# A minibinder against an Acinetobacter antitoxin domain

The starting design was a 91-residue minibinder that rested its fourth strand and second helix against the target, an Antitoxin Xre/MbcA/ParS-like toxin-binding domain-containing protein from Acinetobacter.

Target sequence: MNNETDISKSQVLAIAIFNLAEQLQLQEFELALVLDLSKAELSSIINQKELEPDTTAGKRAITLINIYQALFSLTGGDLSWMRQFINSPNKLLDEQTPRSLIQTEHGLSAVLRLLGRLQPH

Starting binder: MRERLEDLARRVQALEGIEAEYEIEQLSEDRWLLRVHVEELDAPSPEEGRGEFIVEVREDDLRVNLPLPNLSPDAERRVRDQAMEFIFGLM

Co-folded model of the target and the binder:
Amino acid sequence: MNNETDISKSQVLAIAIFNLAEQLQLQEFELALVLDLSKAELSSIINQKELEPDTTAGKRAITLINIYQALFSLTGGDLSWMRQFINSPNKLLDEQTPRSLIQTEHGLSAVLRLLGRLQPH
Amino acid sequence: MRERLEDLARRVQALEGIEAEYEIEQLSEDRWLLRVHVEELDAPSPEEGRGEFIVEVREDDLRVNLPLPNLSPDAERRVRDQAMEFIFGLM
């Protein structure tokens, strides 16, 4: 029995992704695109408060959470800078915004790689 | 690029209640390193209120190390803001 199974991994992931969406001000339709879900599928996850990690949506959510954590570390947790990063065209991302890029699997990976290059101590 | 790195360092030096020293080194034709040593005035001990951050810039690459764990929260925030403005200005 590991500590994470006292609250299911699916519940933890759902809570984390919804908190992230609120803090980064992602609209519901945007979150659906990030997770590669229909509106109905996202609505079901919202109601059940469970997101299975071993699904496409779960893996994309985990990647987005890793992006959030890296951004939190870089900015010292300052939501103003975190939101500015998400919303700003970025020369290192070919003048695309992270907000638009995270809506695709390749874009999620690209944003995570960029933040990995900005290495905190 | 030296001028941009010096501007960042000077902005940190201008922060109230903070002293900073910096070194800038050109590691190669397209690589620059800035190291900033930060000390918070009125720190309770010599070990507290001190931090260091490093910015390494290449033509198409940016590496930043911002470990400021021993500064007060306000001092850390103000120094980090200057670094963030510089970083976002390159992006």

All structures and binding effects described here were computed, and none was measured.

Binder strand 4 lay along the target's C-terminal segment. Its Asp61 formed a salt bridge with target Arg117, its Leu62 leaned on target Leu118, and the preceding Asp60 made a backbone hydrogen bond to Arg117.

On binder helix 2, Arg80 hydrogen-bonded to the backbone of target Leu74, while Asp81, Met84, Glu85 and Phe88 gathered around target Trp81. Just beyond the helix, binder Met91 lay against target Phe85, Asn90, Leu92 and Leu118.

## Strands 3 and 4

With G51A, binding was expected to decrease relative to the starting design. Binder Gly51, in strand 3, had no stable target contact, and the mutant could not be placed reliably on the target. Glycine may suit the fold here, but the contacts offered no explanation.

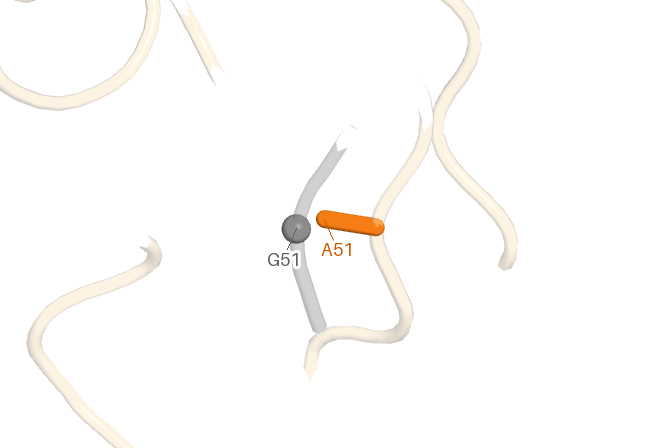
The G51A site, with no target residue near enough to draw; close-ups show old side chains in gray, new ones in orange and target residues in blue. Only one of the repeated predictions is pictured each time, with dashes for its possible hydrogen bonds; the description keeps to bonds found in a majority of the models.

In the V64A/N65R/P67N mutant, the predicted interaction was greatly weakened. On binder strand 4, Val64 and Asn65 had only brushed the target's C-terminal segment, and Pro67 made no lasting contact. The mutant's position was uncertain, and such light contacts did not account for the loss.

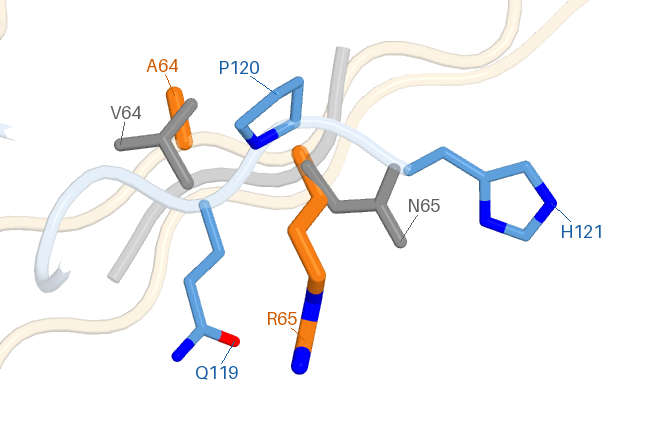
V64A and N65R, overlaid on the earlier pose, near target Gln119, Pro120 and His121.

## Helix 2 and the surface around target Trp81

The next mutant was D81H; modelled binding was sharply diminished. Binder Asp81 had hydrogen-bonded to target Trp81 despite lying near the like charge of target Asp78. Histidine removed that repulsion, yet no dependable binding mode emerged. The inference is that a compact carboxylate accepting a hydrogen bond from the indole was worth its electrostatic cost.

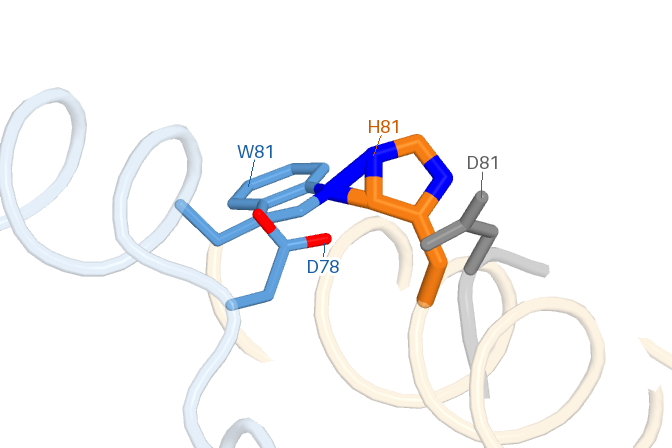
D81H beside target Asp78 and Trp81.

Relative to the current lead, still the starting design, N65Y/R80Q/M84N/F88I was predicted to bind far worse. Binder Arg80 and Met84 had covered the region around target Leu74 and Thr75, and Phe88 had rested on target Trp81, Gln84 and Phe85. No convincing complex was found. Polar asparagine and smaller isoleucine plausibly covered this largely nonpolar patch less well, though no mutation was isolated.

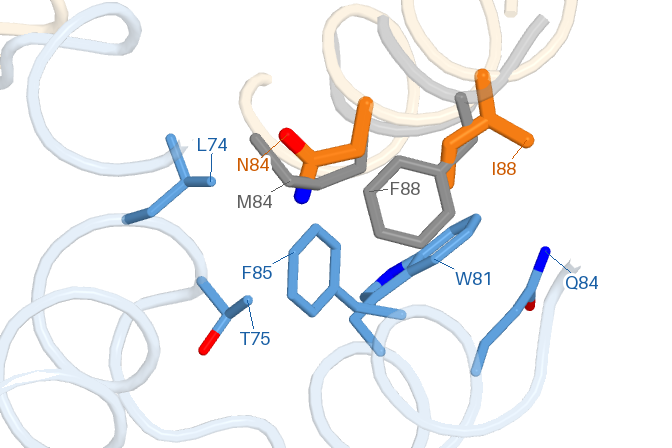
F88I and M84N, overlaid on the earlier pose, with target Leu74, Thr75, Trp81 and Phe85.

The affinity of D61N/N65M/R80Y/L90E was estimated to be far lower than that of the current lead. The mutant, which lacked a clear placement, gave up the charge that paired binder Asp61 with target Arg117 and the arginine that reached the backbone of target Leu74. Either loss could have mattered. Binder Asn65 and Leu90 had only grazed the target.

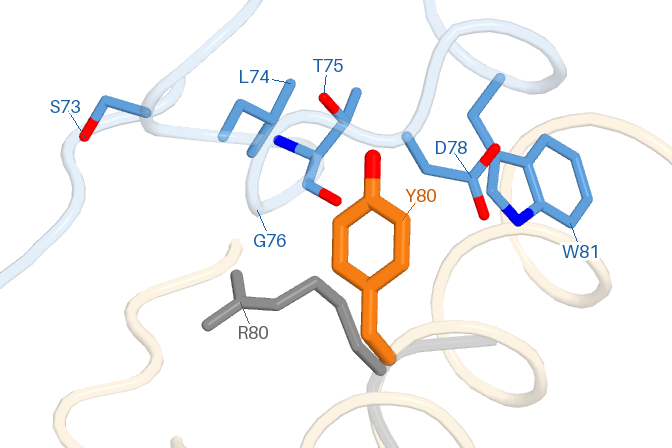
R80Y, overlaid on the earlier pose, near target Ser73 to Gly76, Asp78 and Trp81.

With R80H/D81Y/F88I/L90G, binding was expected to fall far below that of the current lead. Binder helix 2 lost both side chains that had hydrogen-bonded to the target, along with the Phe88 ring, and acquired a glycine, which tends to loosen helices. The complex was too uncertain to separate these effects.

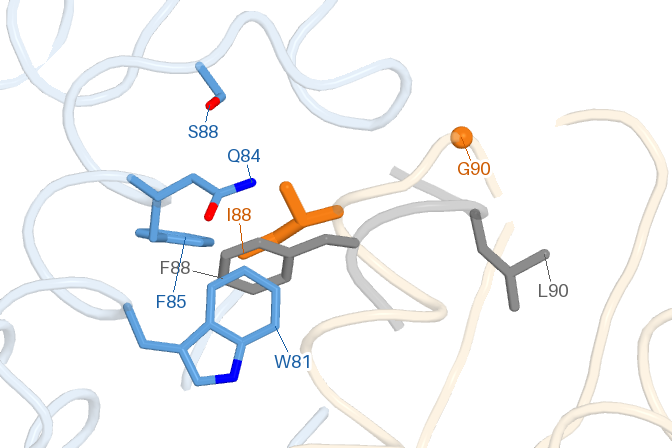
F88I and L90G with target Trp81, Gln84, Phe85 and Ser88.

## The binder's sheet and the target's C-terminal segment

In the F53L mutant, the predicted interaction was roughly preserved. Neither side chain at this strand 3 position held a target contact. Elsewhere, binder Ile54 met target His121, and binder Leu62 traded its packing against Leu118 for backbone hydrogen bonds with target Arg117 and Gln119. Binder Arg80 let go of target Leu74 and Thr75. Gains and losses may have cancelled, and F53L was not kept.

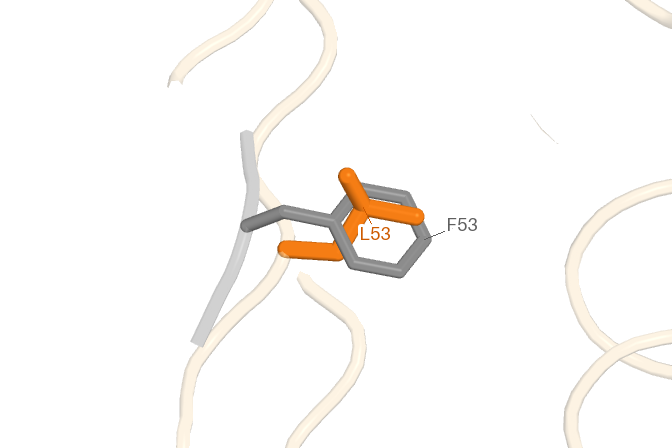
F53L, with the old binder overlaid on the new pose and no target residue near enough to draw.

Next came L5Q/V64A/P67N; modelled binding was enhanced, and this mutant became the current lead. Binder Val64 had only skimmed the target, whereas Ala64 formed a backbone-to-backbone hydrogen bond with target Leu118. A smaller side chain may have let the main chains approach. Binder positions 5, in helix 1, and 67 made no stable target contact. However, V64A and P67N had fared badly alongside N65R, so alanine alone could not be credited.

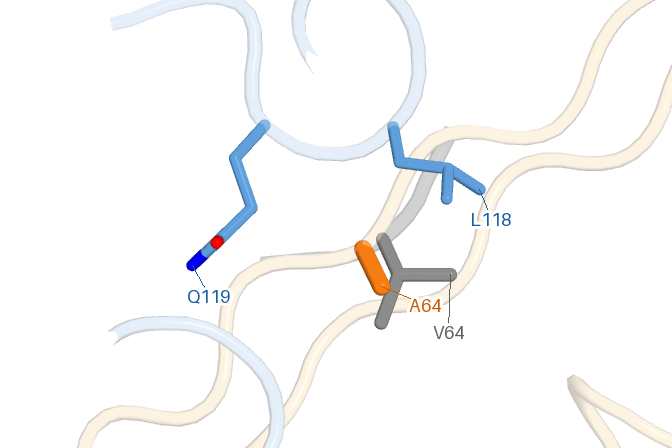
V64A beside target Leu118 and Gln119.

Relative to this new lead, L62F/R80K/D81P was predicted to bind far worse, and its position could not be established. Phenylalanine may have crowded the place where binder Leu62 met target Leu118, and lysine offers fewer hydrogen-bonding options than Arg80. Proline removed the binder side chain that bonded to target Trp81 and could also have distorted helix 2.

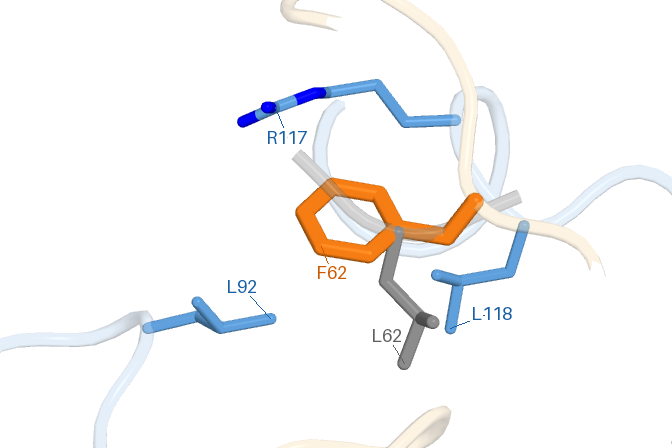
L62F among target Leu92, Arg117 and Leu118.

The affinity of N65R was estimated to be far higher than that of the current lead, and the mutation was carried forward. Binder residue 65 only brushed target His121 before and after, so the contacts did not explain the gain. The new lead differed from the poorly performing V64A/N65R/P67N mutant only by L5Q. In this background, then, a residue away from the interface mattered greatly, perhaps through the binder's fold.

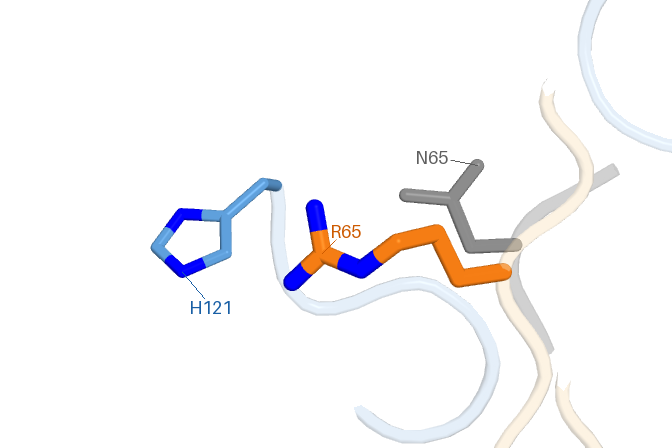
N65R beside target His121.

When G51A was tried on this lead, binding was expected to decrease steeply. Binder Ala51, like the glycine, made no lasting target contact, and binder Met91 even gained a backbone hydrogen bond with target Lys91. Losses in two backgrounds suggested that strand 3 needed glycine's small size or backbone freedom.

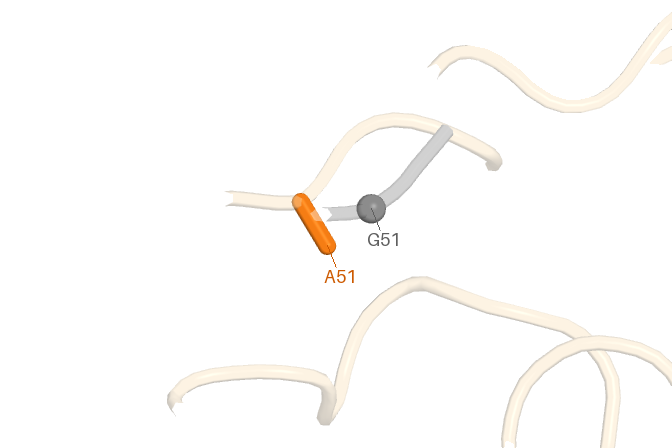
G51A, with no target residue within drawing distance.

In the F53L/R58A/D81H mutant, the predicted interaction was greatly weakened. Binder His81 merely grazed target Trp81, where aspartate had made a hydrogen bond. The binder shifted, and its Ala64 lost the backbone bond to target Leu118. Positions 53 and 58 in strand 3 stayed off the interface, leaving D81H, already harmful alone, as the likeliest cause.

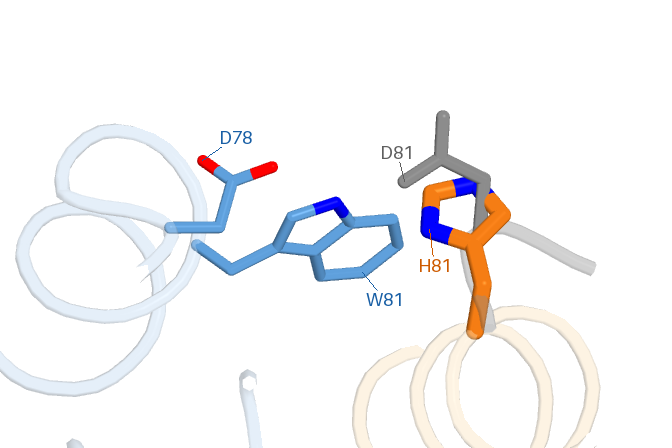
D81H with target Asp78 and Trp81.

For D60H/D61I/R63V, modelled binding was sharply diminished. In the current lead, binder Asp60 lightly touched target Leu92, while Asp61 and Arg63 lightly touched target Arg117. The mutant had no trustworthy placement. Removing three charges around the start of strand 4 may have disturbed local structure or electrostatics, but those faint contacts explained little.

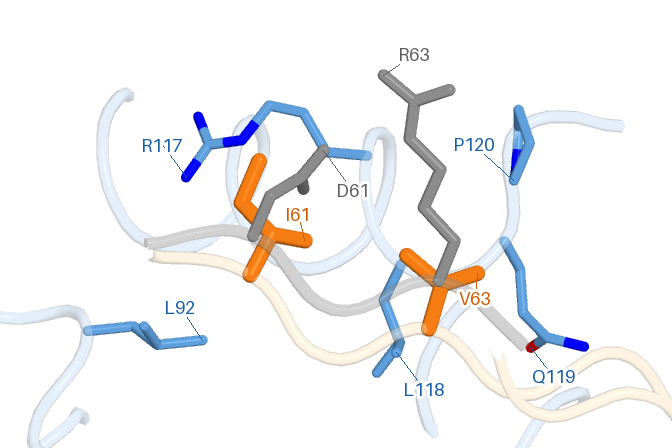
D61I and R63V, overlaid on the earlier pose, near target Leu92 and Arg117 to Pro120.

Relative to the current lead, L8F/G17N/R58A/P69G was predicted to bind better, and all four mutations were kept. None of these binder positions, in helix 1, strand 3 and the loops, held a target contact before or after. Even so, binder Leu62 gained packing against target Leu92, binder Arg63 settled against target Arg117, and the backbone bond of Ala64 moved from target Leu118 to Arg117. Together the mutations may have adjusted how strand 4 was presented.

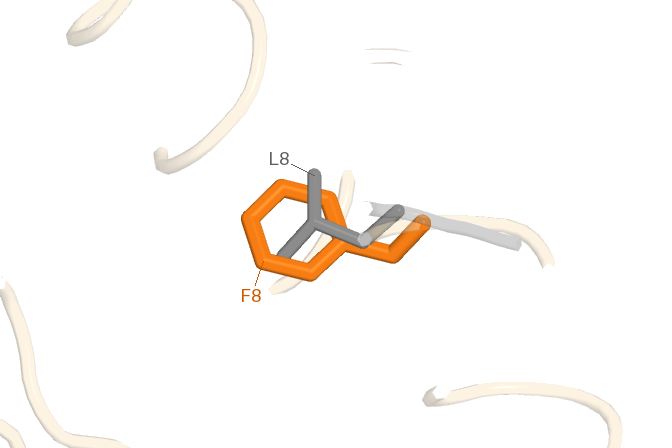
L8F, with no target residue close enough to show.

## Strand 4 and helix 2 around target Leu118

The affinity of R63D/A64I/R65K was estimated to be far lower than that of the current lead. Binder Arg63 had lain against target Arg117, so aspartate might have seemed a natural partner, yet no reliable complex emerged. Branched isoleucine may have obstructed the close backbone approach of Ala64, and the favorable Arg65 was lost at the same time.

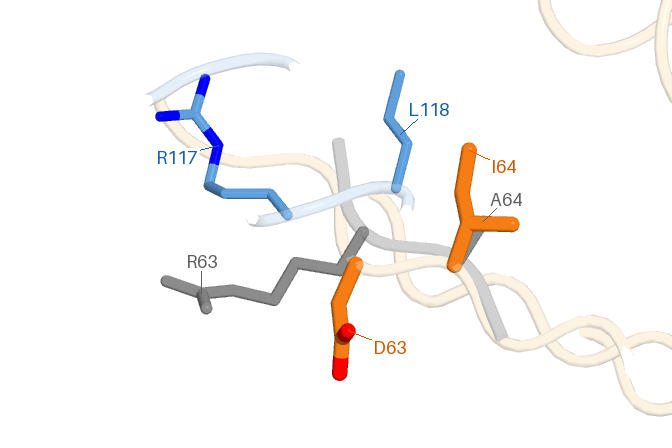
A64I and R63D, overlaid on the earlier pose, beside target Arg117 and Leu118.

With L62M/A64V/D81V/F88I, binding was expected to drop far below that of the current lead. Binder Leu62 and Ala64 had both rested on target Leu118, while Asp81 and Phe88 had engaged target Trp81. Both halves of the interface changed, and the binding mode became uncertain. Valine's side chain cannot replace the Asp81 hydrogen bond, which was one plausible cause among several.

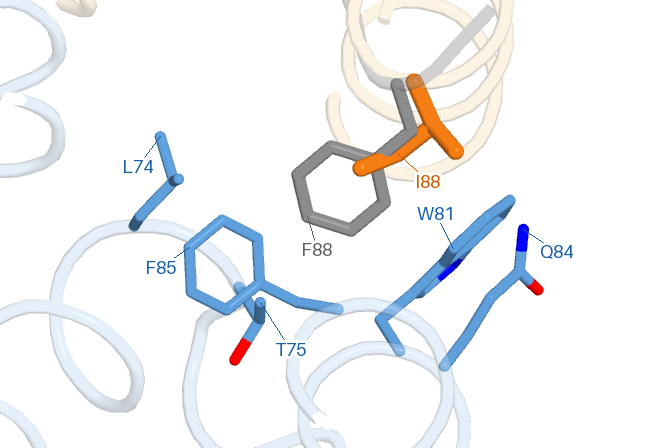
F88I, overlaid on the earlier pose, with target Leu74, Trp81, Gln84 and Phe85.

In the L62M/R63L/I87V/L90F mutant, the predicted interaction was greatly weakened. Binder Met62 kept target Leu118 but lost Leu92, while Leu63 and Val87 retained their predecessors' partners, target Arg117 and Leu118 respectively. Binder Phe90 gained a backbone hydrogen bond to target Lys91 and packing against Lys91 and Leu92. Binder Met91 exchanged target Phe85 for Leu92 and Leu114. The new contacts apparently did not make up for the original fit.

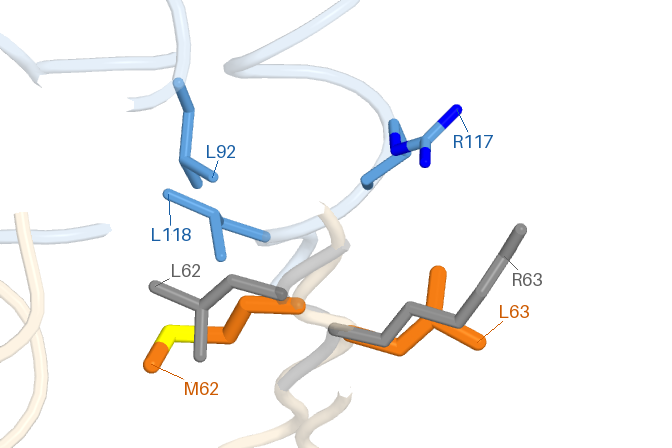
L62M and R63L with target Leu92, Arg117 and Leu118.

For R63W/A64N/D81V/L90Q, modelled binding was sharply diminished, with no well-defined complex. Larger side chains replaced binder Arg63 and Ala64 where strand 4 ran close to target Arg117 and Leu118, and target Trp81 again lost its aspartate partner. Binder Leu90 had only skimmed target Lys91. Crowding and the missing hydrogen bond could both have contributed.

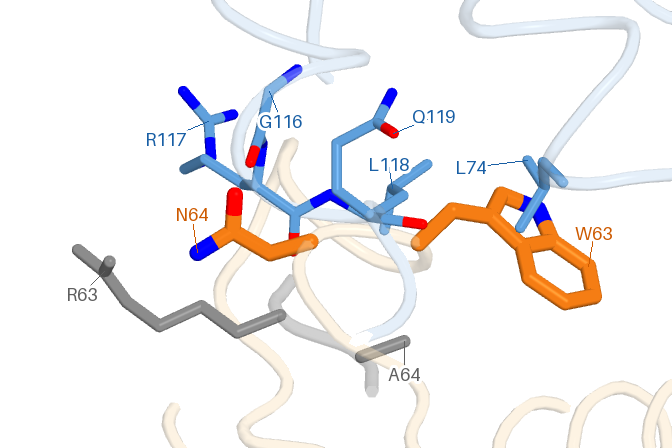
R63W and A64N, overlaid on the earlier pose, near target Leu74 and Gly116 to Gln119.

## The whole interface

The best design carried L5Q/L8F/G17N/R58A/V64A/N65R/P67N/P69G. It was predicted to bind far better than the starting design, and its interface was modelled with confidence.

Final binder: MRERQEDFARRVQALENIEAEYEIEQLSEDRWLLRVHVEELDAPSPEEGRGEFIVEVAEDDLRARLNLGNLSPDAERRVRDQAMEFIFGLM

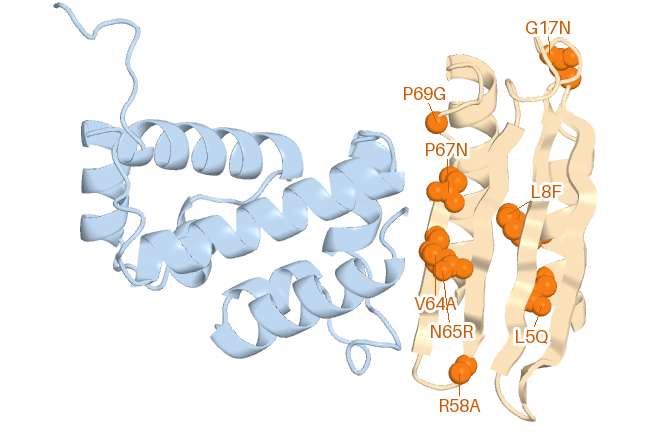
The final complex, with the target in pale blue, the binder in pale orange and side chains that differ from the start as orange spheres.

The predictions favored a binder that covered the patch around target Trp81 with a helix. Binder Asp81 supplied a small hydrogen-bond acceptor, and every mutant replacing it did much worse, despite the neighboring target Asp78. Long, polar Arg80 reached the backbone of target Ser73 and Leu74. Flexible Met84 and aromatic Phe88 covered target Leu74 and Trp81, with Glu85 also against Trp81, while nonpolar Ile87 and Met91 met target Leu118. Of these binder positions, only 81 was tested alone.

Along the target's C-terminal segment, the predictions favored a close-fitting strand. Binder Asp61 paired with target Arg117, Leu62 lay against target Leu92 and Leu118, Arg63 rested on Arg117, and Leu66 met target Pro120. A small residue at binder position 64 went with backbone hydrogen bonding, and arginine at 65 helped in the background containing Gln5.

The predictions argued against replacing binder Gly51 or Asp81 and, less directly, against enlarging Ala64, exchanging Leu62, Arg63 or Arg80, or giving up the Phe88 ring.